# Designing an antibody Fv against a small peptidoglycan-associated lipoprotein

The target is a small peptidoglycan-associated lipoprotein from Paenibacillus.

Target sequence: MRKLLLLALLVTLITGCSSNDREKAIDYLVKNQTNDVTVIVFGDKPSERSYIIDLQKNLQYINENLRTDNPIANVSYIDVSEKQQYNLEEIFKIQTYPHIIVFEKNQIVLEAQTPDEIVRFYEKEK

Starting Fv, with VH and VL each numbered sequentially: VH: EVQLVESGGGLVQPKGSLKLSCAASGFTFSDYDMNWVRQAPGKGLEWVARIYSKKFNYVTYYADSVKDRFTISRDDSQSMLYLQMNNLKTEDTAMYYCVRESFDYWGQGTSVTVSS VL: DIQMTQSPASLSASVGETVTITCRASGNIYVGLAWFQQKQGKSPQLLVYNADELEDGVPSRFSGSGSGTQYSLKINSLQPEDFGSYYCQHYDYPSVTFGGGTKLEIK

All structures and effects on binding here are a prediction model's presumably reasonable guesses, not measurements.

## Around the target's R49 and K57

The starting design is the first template. VH F56 in CDR-H2 lies against the target's K57, and VL E55 in CDR-L2 forms a salt bridge with its R49. What happens with VH F56->A and VL E55->P? Predicted affinity decreases sharply, and the template stays. The variant cannot be placed reliably on the target, so its contacts are unknown. Losing a ring and a charge pair could each be costly.

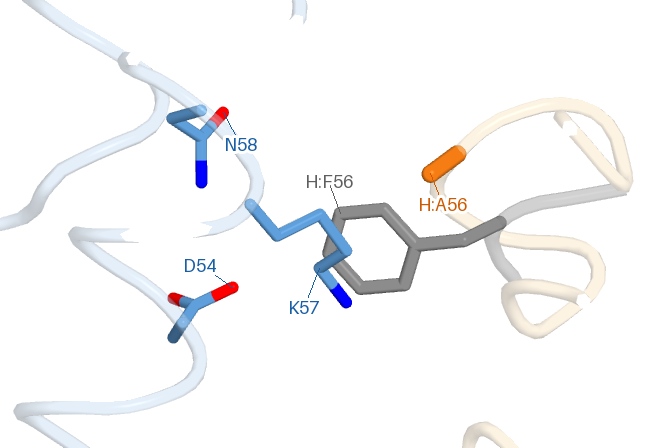
VH F56->A near the target's D54, K57 and N58, with the old side chain gray, the new one orange and target residues blue. Here and below, any dashes link polar atoms that lie close in one sampled model; only those that persist from model to model count as bonds in the text.

VH S102 in CDR-H3 touches the target's R49, and VL P94 in CDR-L3 rests on its Q60. How do VH S102->T and VL P94->D fare? They are predicted to diminish binding greatly and are dropped. The binding mode is again uncertain. Threonine's extra methyl may crowd the site, or the loop may need proline's rigidity.

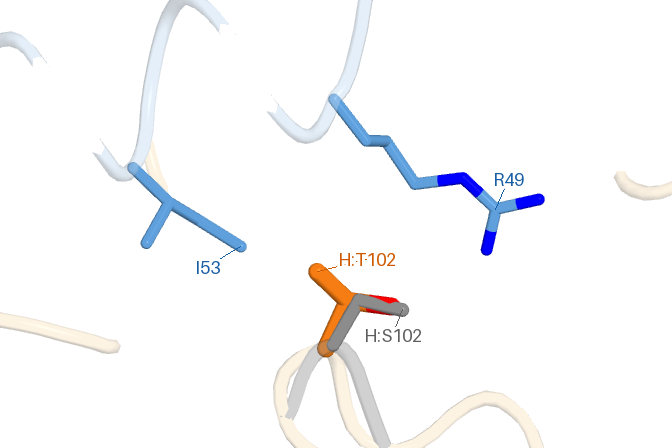
VH S102->T, overlaid on the template's pose, near the target's R49 and I53.

Both VH S102 and the framework residue VL Y49 lie against the target's R49. What if VH S102->W adds a ring while VL Y49->T removes one? Predicted affinity falls steeply, with no dependable structure, and neither is kept. Tryptophan may not fit, and threonine offers arginine no aromatic face.

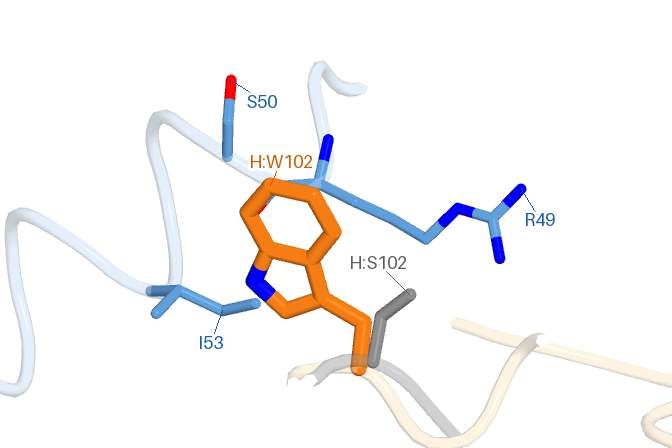
VH S102->W, overlaid on the template's pose, near the target's R49, S50 and I53.

VH S53 in CDR-H2 only grazes the target's K57, while VL Y93 in CDR-L3 packs against its Q56 and K57. What do VH S53->R and VL Y93->K do? The pair is predicted to diminish binding severely and is discarded. No clear arrangement emerges, but both add positive charge near a lysine, which suggests repulsion.

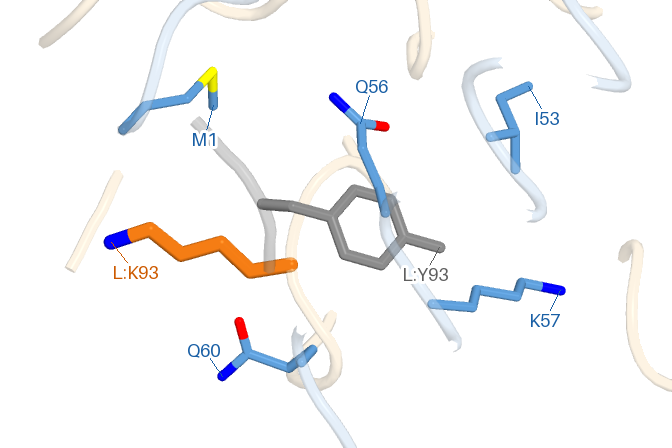
VL Y93->K with the target's I53, Q56, K57 and Q60.

## VL CDR-L1, CDR-L2 and their neighbors

VL Y30 in CDR-L1 covers V75 on a target strand, and VL E55 pairs with the target's R49. What follows from VL Y30->R and VL E55->V? A large decrease in predicted affinity leaves the template unchanged. The complex is poorly defined, plausibly because a charge now faces a nonpolar patch and a salt bridge is gone.

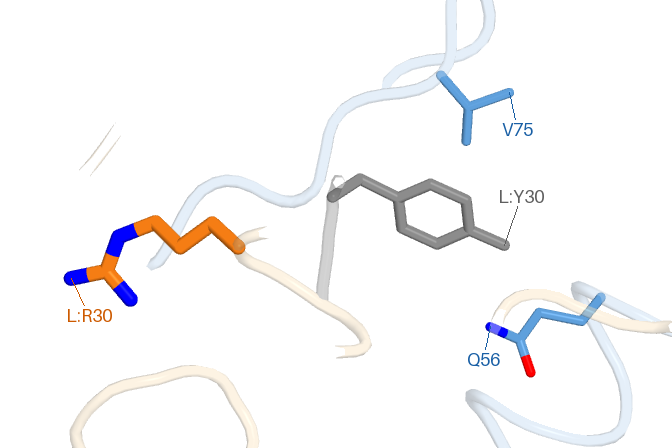
VL Y30->R, overlaid on the template's pose, near the target's Q56 and V75.

VL E53 in CDR-L2 hydrogen-bonds to the target's S47, including its backbone, beside the bridge from VL E55 to the target's R49. How does the Fv respond to VL E53->T and VL E55->M? Predicted affinity is much lower, the fit is unresolved, and both are dropped. All three replacements of VL E55 remove its charge, hinting that it matters, though each comes with another substitution.

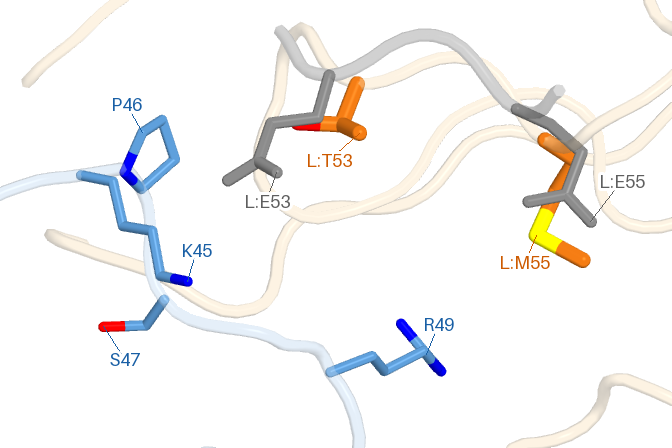
VL E53->T and VL E55->M with the target's K45, P46, S47 and R49.

## Along the target's helix

VH D33 in CDR-H1 forms a salt bridge with the target's K57, and VL Y49 supports its R49. Where do VH D33->T and VL Y49->N lead? They are predicted to diminish binding heavily, so the template stands. The orientation is uncertain; probably these small neutral side chains replace neither the charge nor the ring.

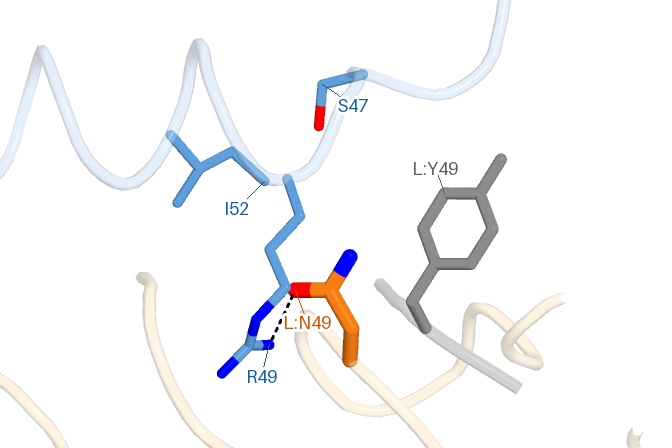
VL Y49->N with the target's S47, R49 and I52.

VH E101 in CDR-H3 leans on the target's I53, and VL Y93 on its Q56 and K57. What is the effect of VH E101->T with VL Y93->K? Predicted affinity drops far, no trustworthy complex forms, and the pair is set aside. Glutamate can pack through its methylene groups, and threonine may lack that reach. Lysine again takes away a ring.

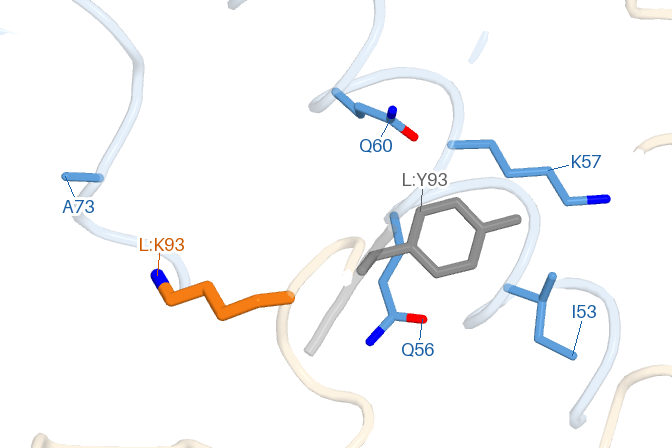
VL Y93->K, overlaid on the template's pose, near the target's I53, Q56 and K57.

At those same contacts, what about VH E101->K and VL Y93->S? These too are predicted to diminish binding greatly and are not kept. The new contacts cannot be read. Since serine is neutral, losing the ring may matter beyond any repulsion, although the charge reversal at VH 101 could also be responsible.

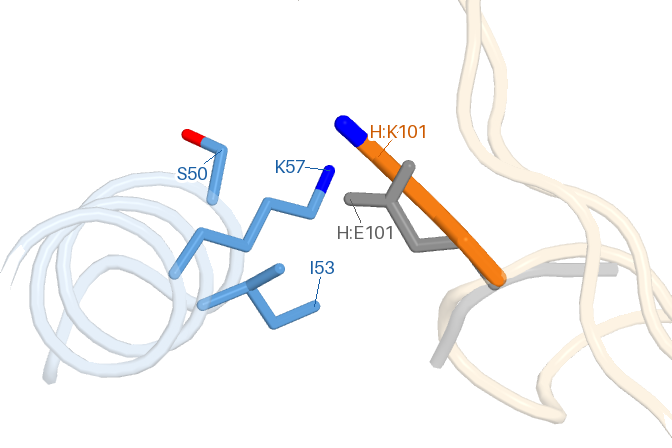
VH E101->K, overlaid on the template's pose, near the target's S50, I53 and K57.

VH F56 and VL Y49 hold rings against the target's K57 and R49, respectively. What comes of VH F56->W and VL Y49->K? Predicted affinity decreases markedly, without a settled structure, and the template remains. Tryptophan may be too bulky, while lysine puts like charges together.

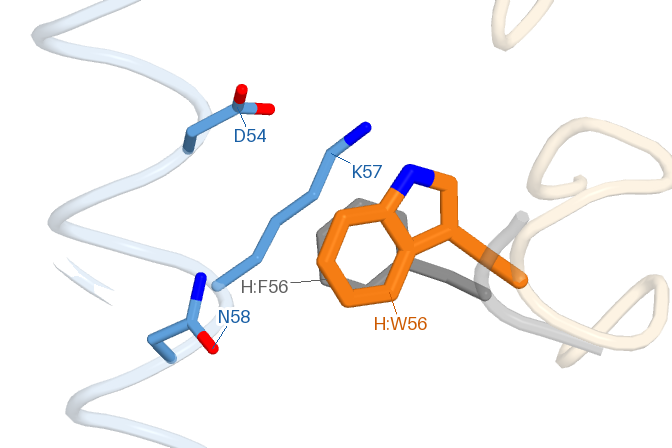
VH F56->W, overlaid on the template's pose, near the target's D54, K57 and N58.

VH S102 touches the target's R49, while VL Y91 in CDR-L3 just brushes its I53 and Q56. How do VH S102->A and VL Y91->K compare? They are predicted to diminish binding, less drastically than the earlier pairs, and are dropped. Placement remains uncertain, and the known contacts offer little explanation.

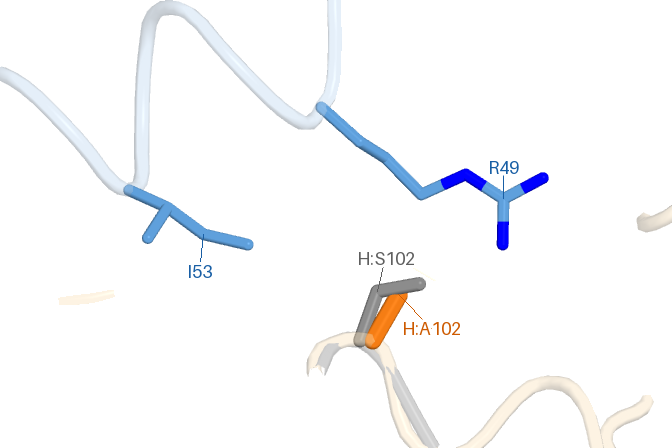
VH S102->A, overlaid on the template's pose, near the target's R49 and I53.

## The target's strand and the helix beside it

VH D104 in CDR-H3 makes another salt bridge to the target's R49, and VL Y30 sits on its V75. What happens with VH D104->N and VL Y30->H? A steep decrease in predicted affinity rules the pair out. With no reliable structure, the cause is open, but histidine may be too polar for the valine.

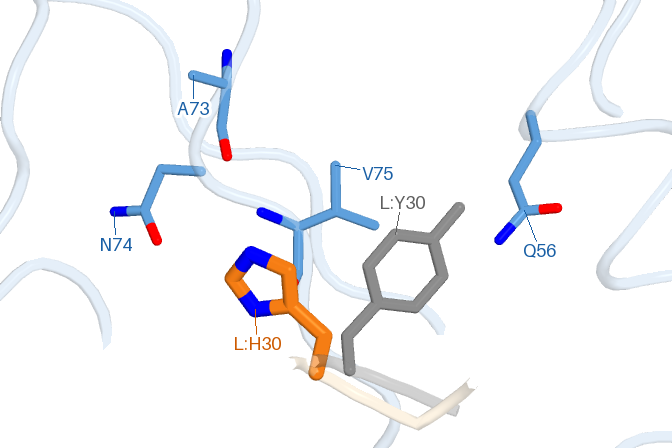
VL Y30->H with the target's Q56, A73, N74 and V75.

VH F56 lies along the target's K57, and VL V31 in CDR-L1 packs against its I52 and Y77. What do VH F56->Y and VL V31->I bring? Predicted affinity increases, and this design becomes the template. VH Y56 keeps the contact with K57 and adds a hydrogen bond to the target's D54, while VL I31 now packs against the target's V75. Both preserve the character of the old side chain while extending its reach, and either could account for the gain.

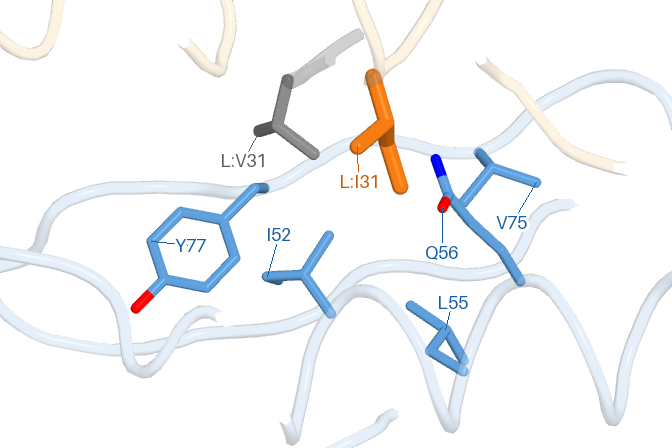
VL V31->I with the target's I52, L55, Q56, V75 and Y77.

In this template, VL N50 in CDR-L2 skims the target's S47 and I52, and VL Y93 spans its I53, Q56 and K57. What results from VL N50->R and VL Y93->R? They are predicted to diminish binding strongly, give no clear complex, and are discarded. Every replacement of VL Y93 lacks a ring, which suggests the helix favors a broad, flat partner.

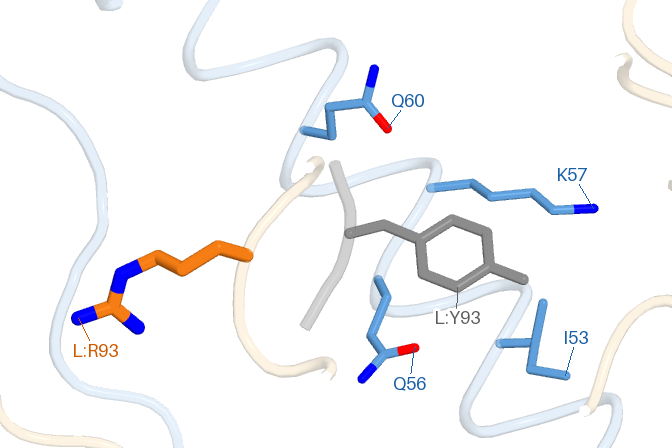
VL Y93->R, overlaid on the template's pose, near the target's I53, Q56, K57 and Q60.

VL D92 in CDR-L3 hydrogen-bonds to the target's Q56. What if VL D92->G accompanies VL N50->R, at that light contact with the target's S47 and I52? Predicted affinity again plunges, the fit is undefined, and the template holds. Arginine is suspect in both steps, perhaps for its bulk, but glycine also gives up a hydrogen bond and may loosen the loop.

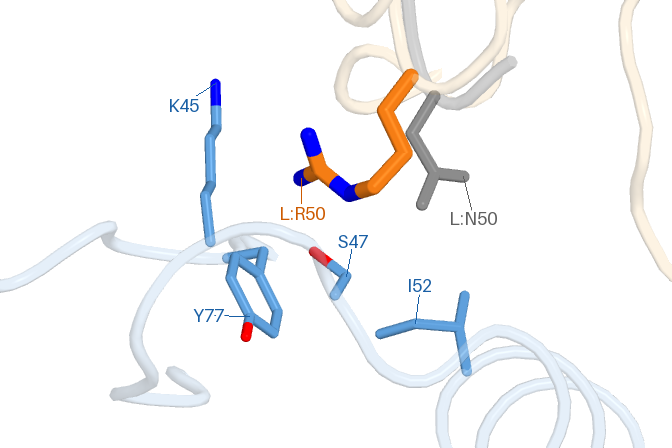
VL N50->R, overlaid on the template's pose, near the target's K45, S47, I52 and Y77.

VH Y56 engages the target's D54 and K57, while VL Y30 now covers its A73, N74 and V75. How do VH Y56->V and VL Y30->D fare? The substitutions are predicted to diminish binding substantially and are dropped. Their contacts are unknown, but valine lacks both ring and hydroxyl, and aspartate probably suits the largely nonpolar patch poorly.

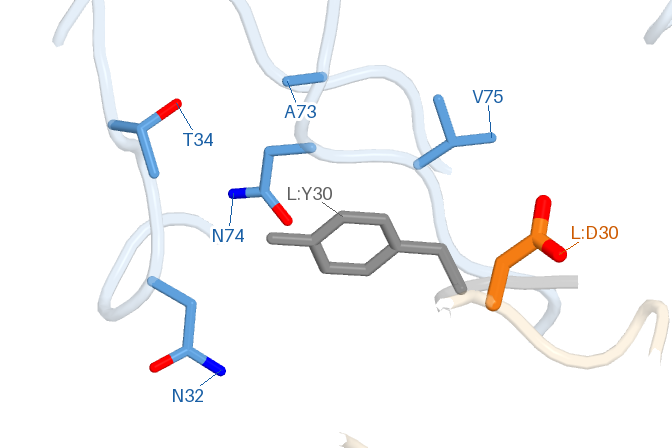
VL Y30->D, overlaid on the template's pose, near the target's A73, N74 and V75.

VL Y30 covers that same patch, and VL D52 in CDR-L2 forms a salt bridge with the target's K45. What do VL Y30->I and VL D52->K do? Together they are predicted to boost binding greatly, and both enter the template. VL I30 packs against the target's V75 and Y77. VL K52 pairs with the target's E82, which lay close to the like-charged aspartate in the starting design. VL Y93 also gains a backbone hydrogen bond to the target's Q56.

The gain comes despite VH D104 losing its bridge to the target's R49, and VL E53 losing its packing against the target's K45 and its bond to the S47 backbone. Better nonpolar fit and better charge matching are both plausible causes, and this step does not separate them.

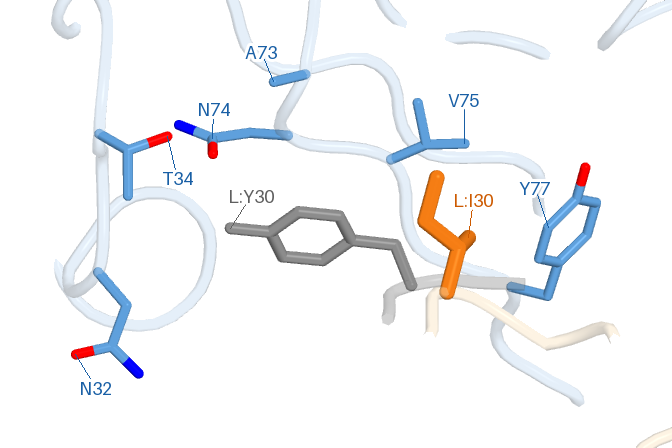
VL Y30->I with the target's A73, N74, V75 and Y77.

## What the target wants

The best design carries VH F56->Y with VL Y30->I, V31->I and D52->K. Its predicted affinity is far above that of the start, and its interface is modelled with confidence.

Its sequence is: VH: EVQLVESGGGLVQPKGSLKLSCAASGFTFSDYDMNWVRQAPGKGLEWVARIYSKKYNYVTYYADSVKDRFTISRDDSQSMLYLQMNNLKTEDTAMYYCVRESFDYWGQGTSVTVSS VL: DIQMTQSPASLSASVGETVTITCRASGNIIIGLAWFQQKQGKSPQLLVYNAKELEDGVPSRFSGSGSGTQYSLKINSLQPEDFGSYYCQHYDYPSVTFGGGTKLEIK

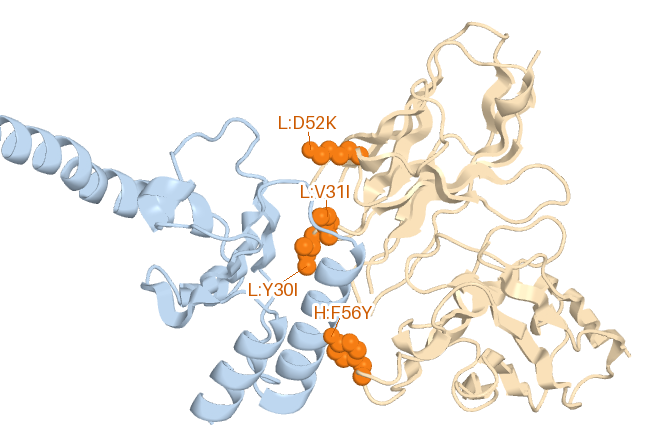
The whole final complex, with the target pale blue, the Fv pale orange and side chains that differ from the start as orange spheres.

Along the target's helix, the predictions favor aromatic rings backed by acidic residues. The target's K57 lies against VH Y52, VH Y56 and VL Y93 and pairs with VH D33, while its R49 has VL Y49 and VL E55. Hydrogen bonds run from VH Y56 to the target's D54 and N58, from VH Y52 and Y61 to its Q60, and from VL D92 to its Q56. VH E101 and VL P94 add packing against the target's I53 and Q60, respectively.

At the target's I52, V75 and Y77, the predictions favor branched nonpolar side chains at VL 30 and 31. Near its E82, they favor a positive charge at VL 52.

They argue against removing the rings at VH 56, VL 49 or VL 93, neutralizing VL E55, enlarging VH S102, making VL 30 charged or more polar, putting arginine at VL 50, and adding positive charge beside the target's R49 or K57. Because every step combines two substitutions, these preferences are inferences rather than isolated effects.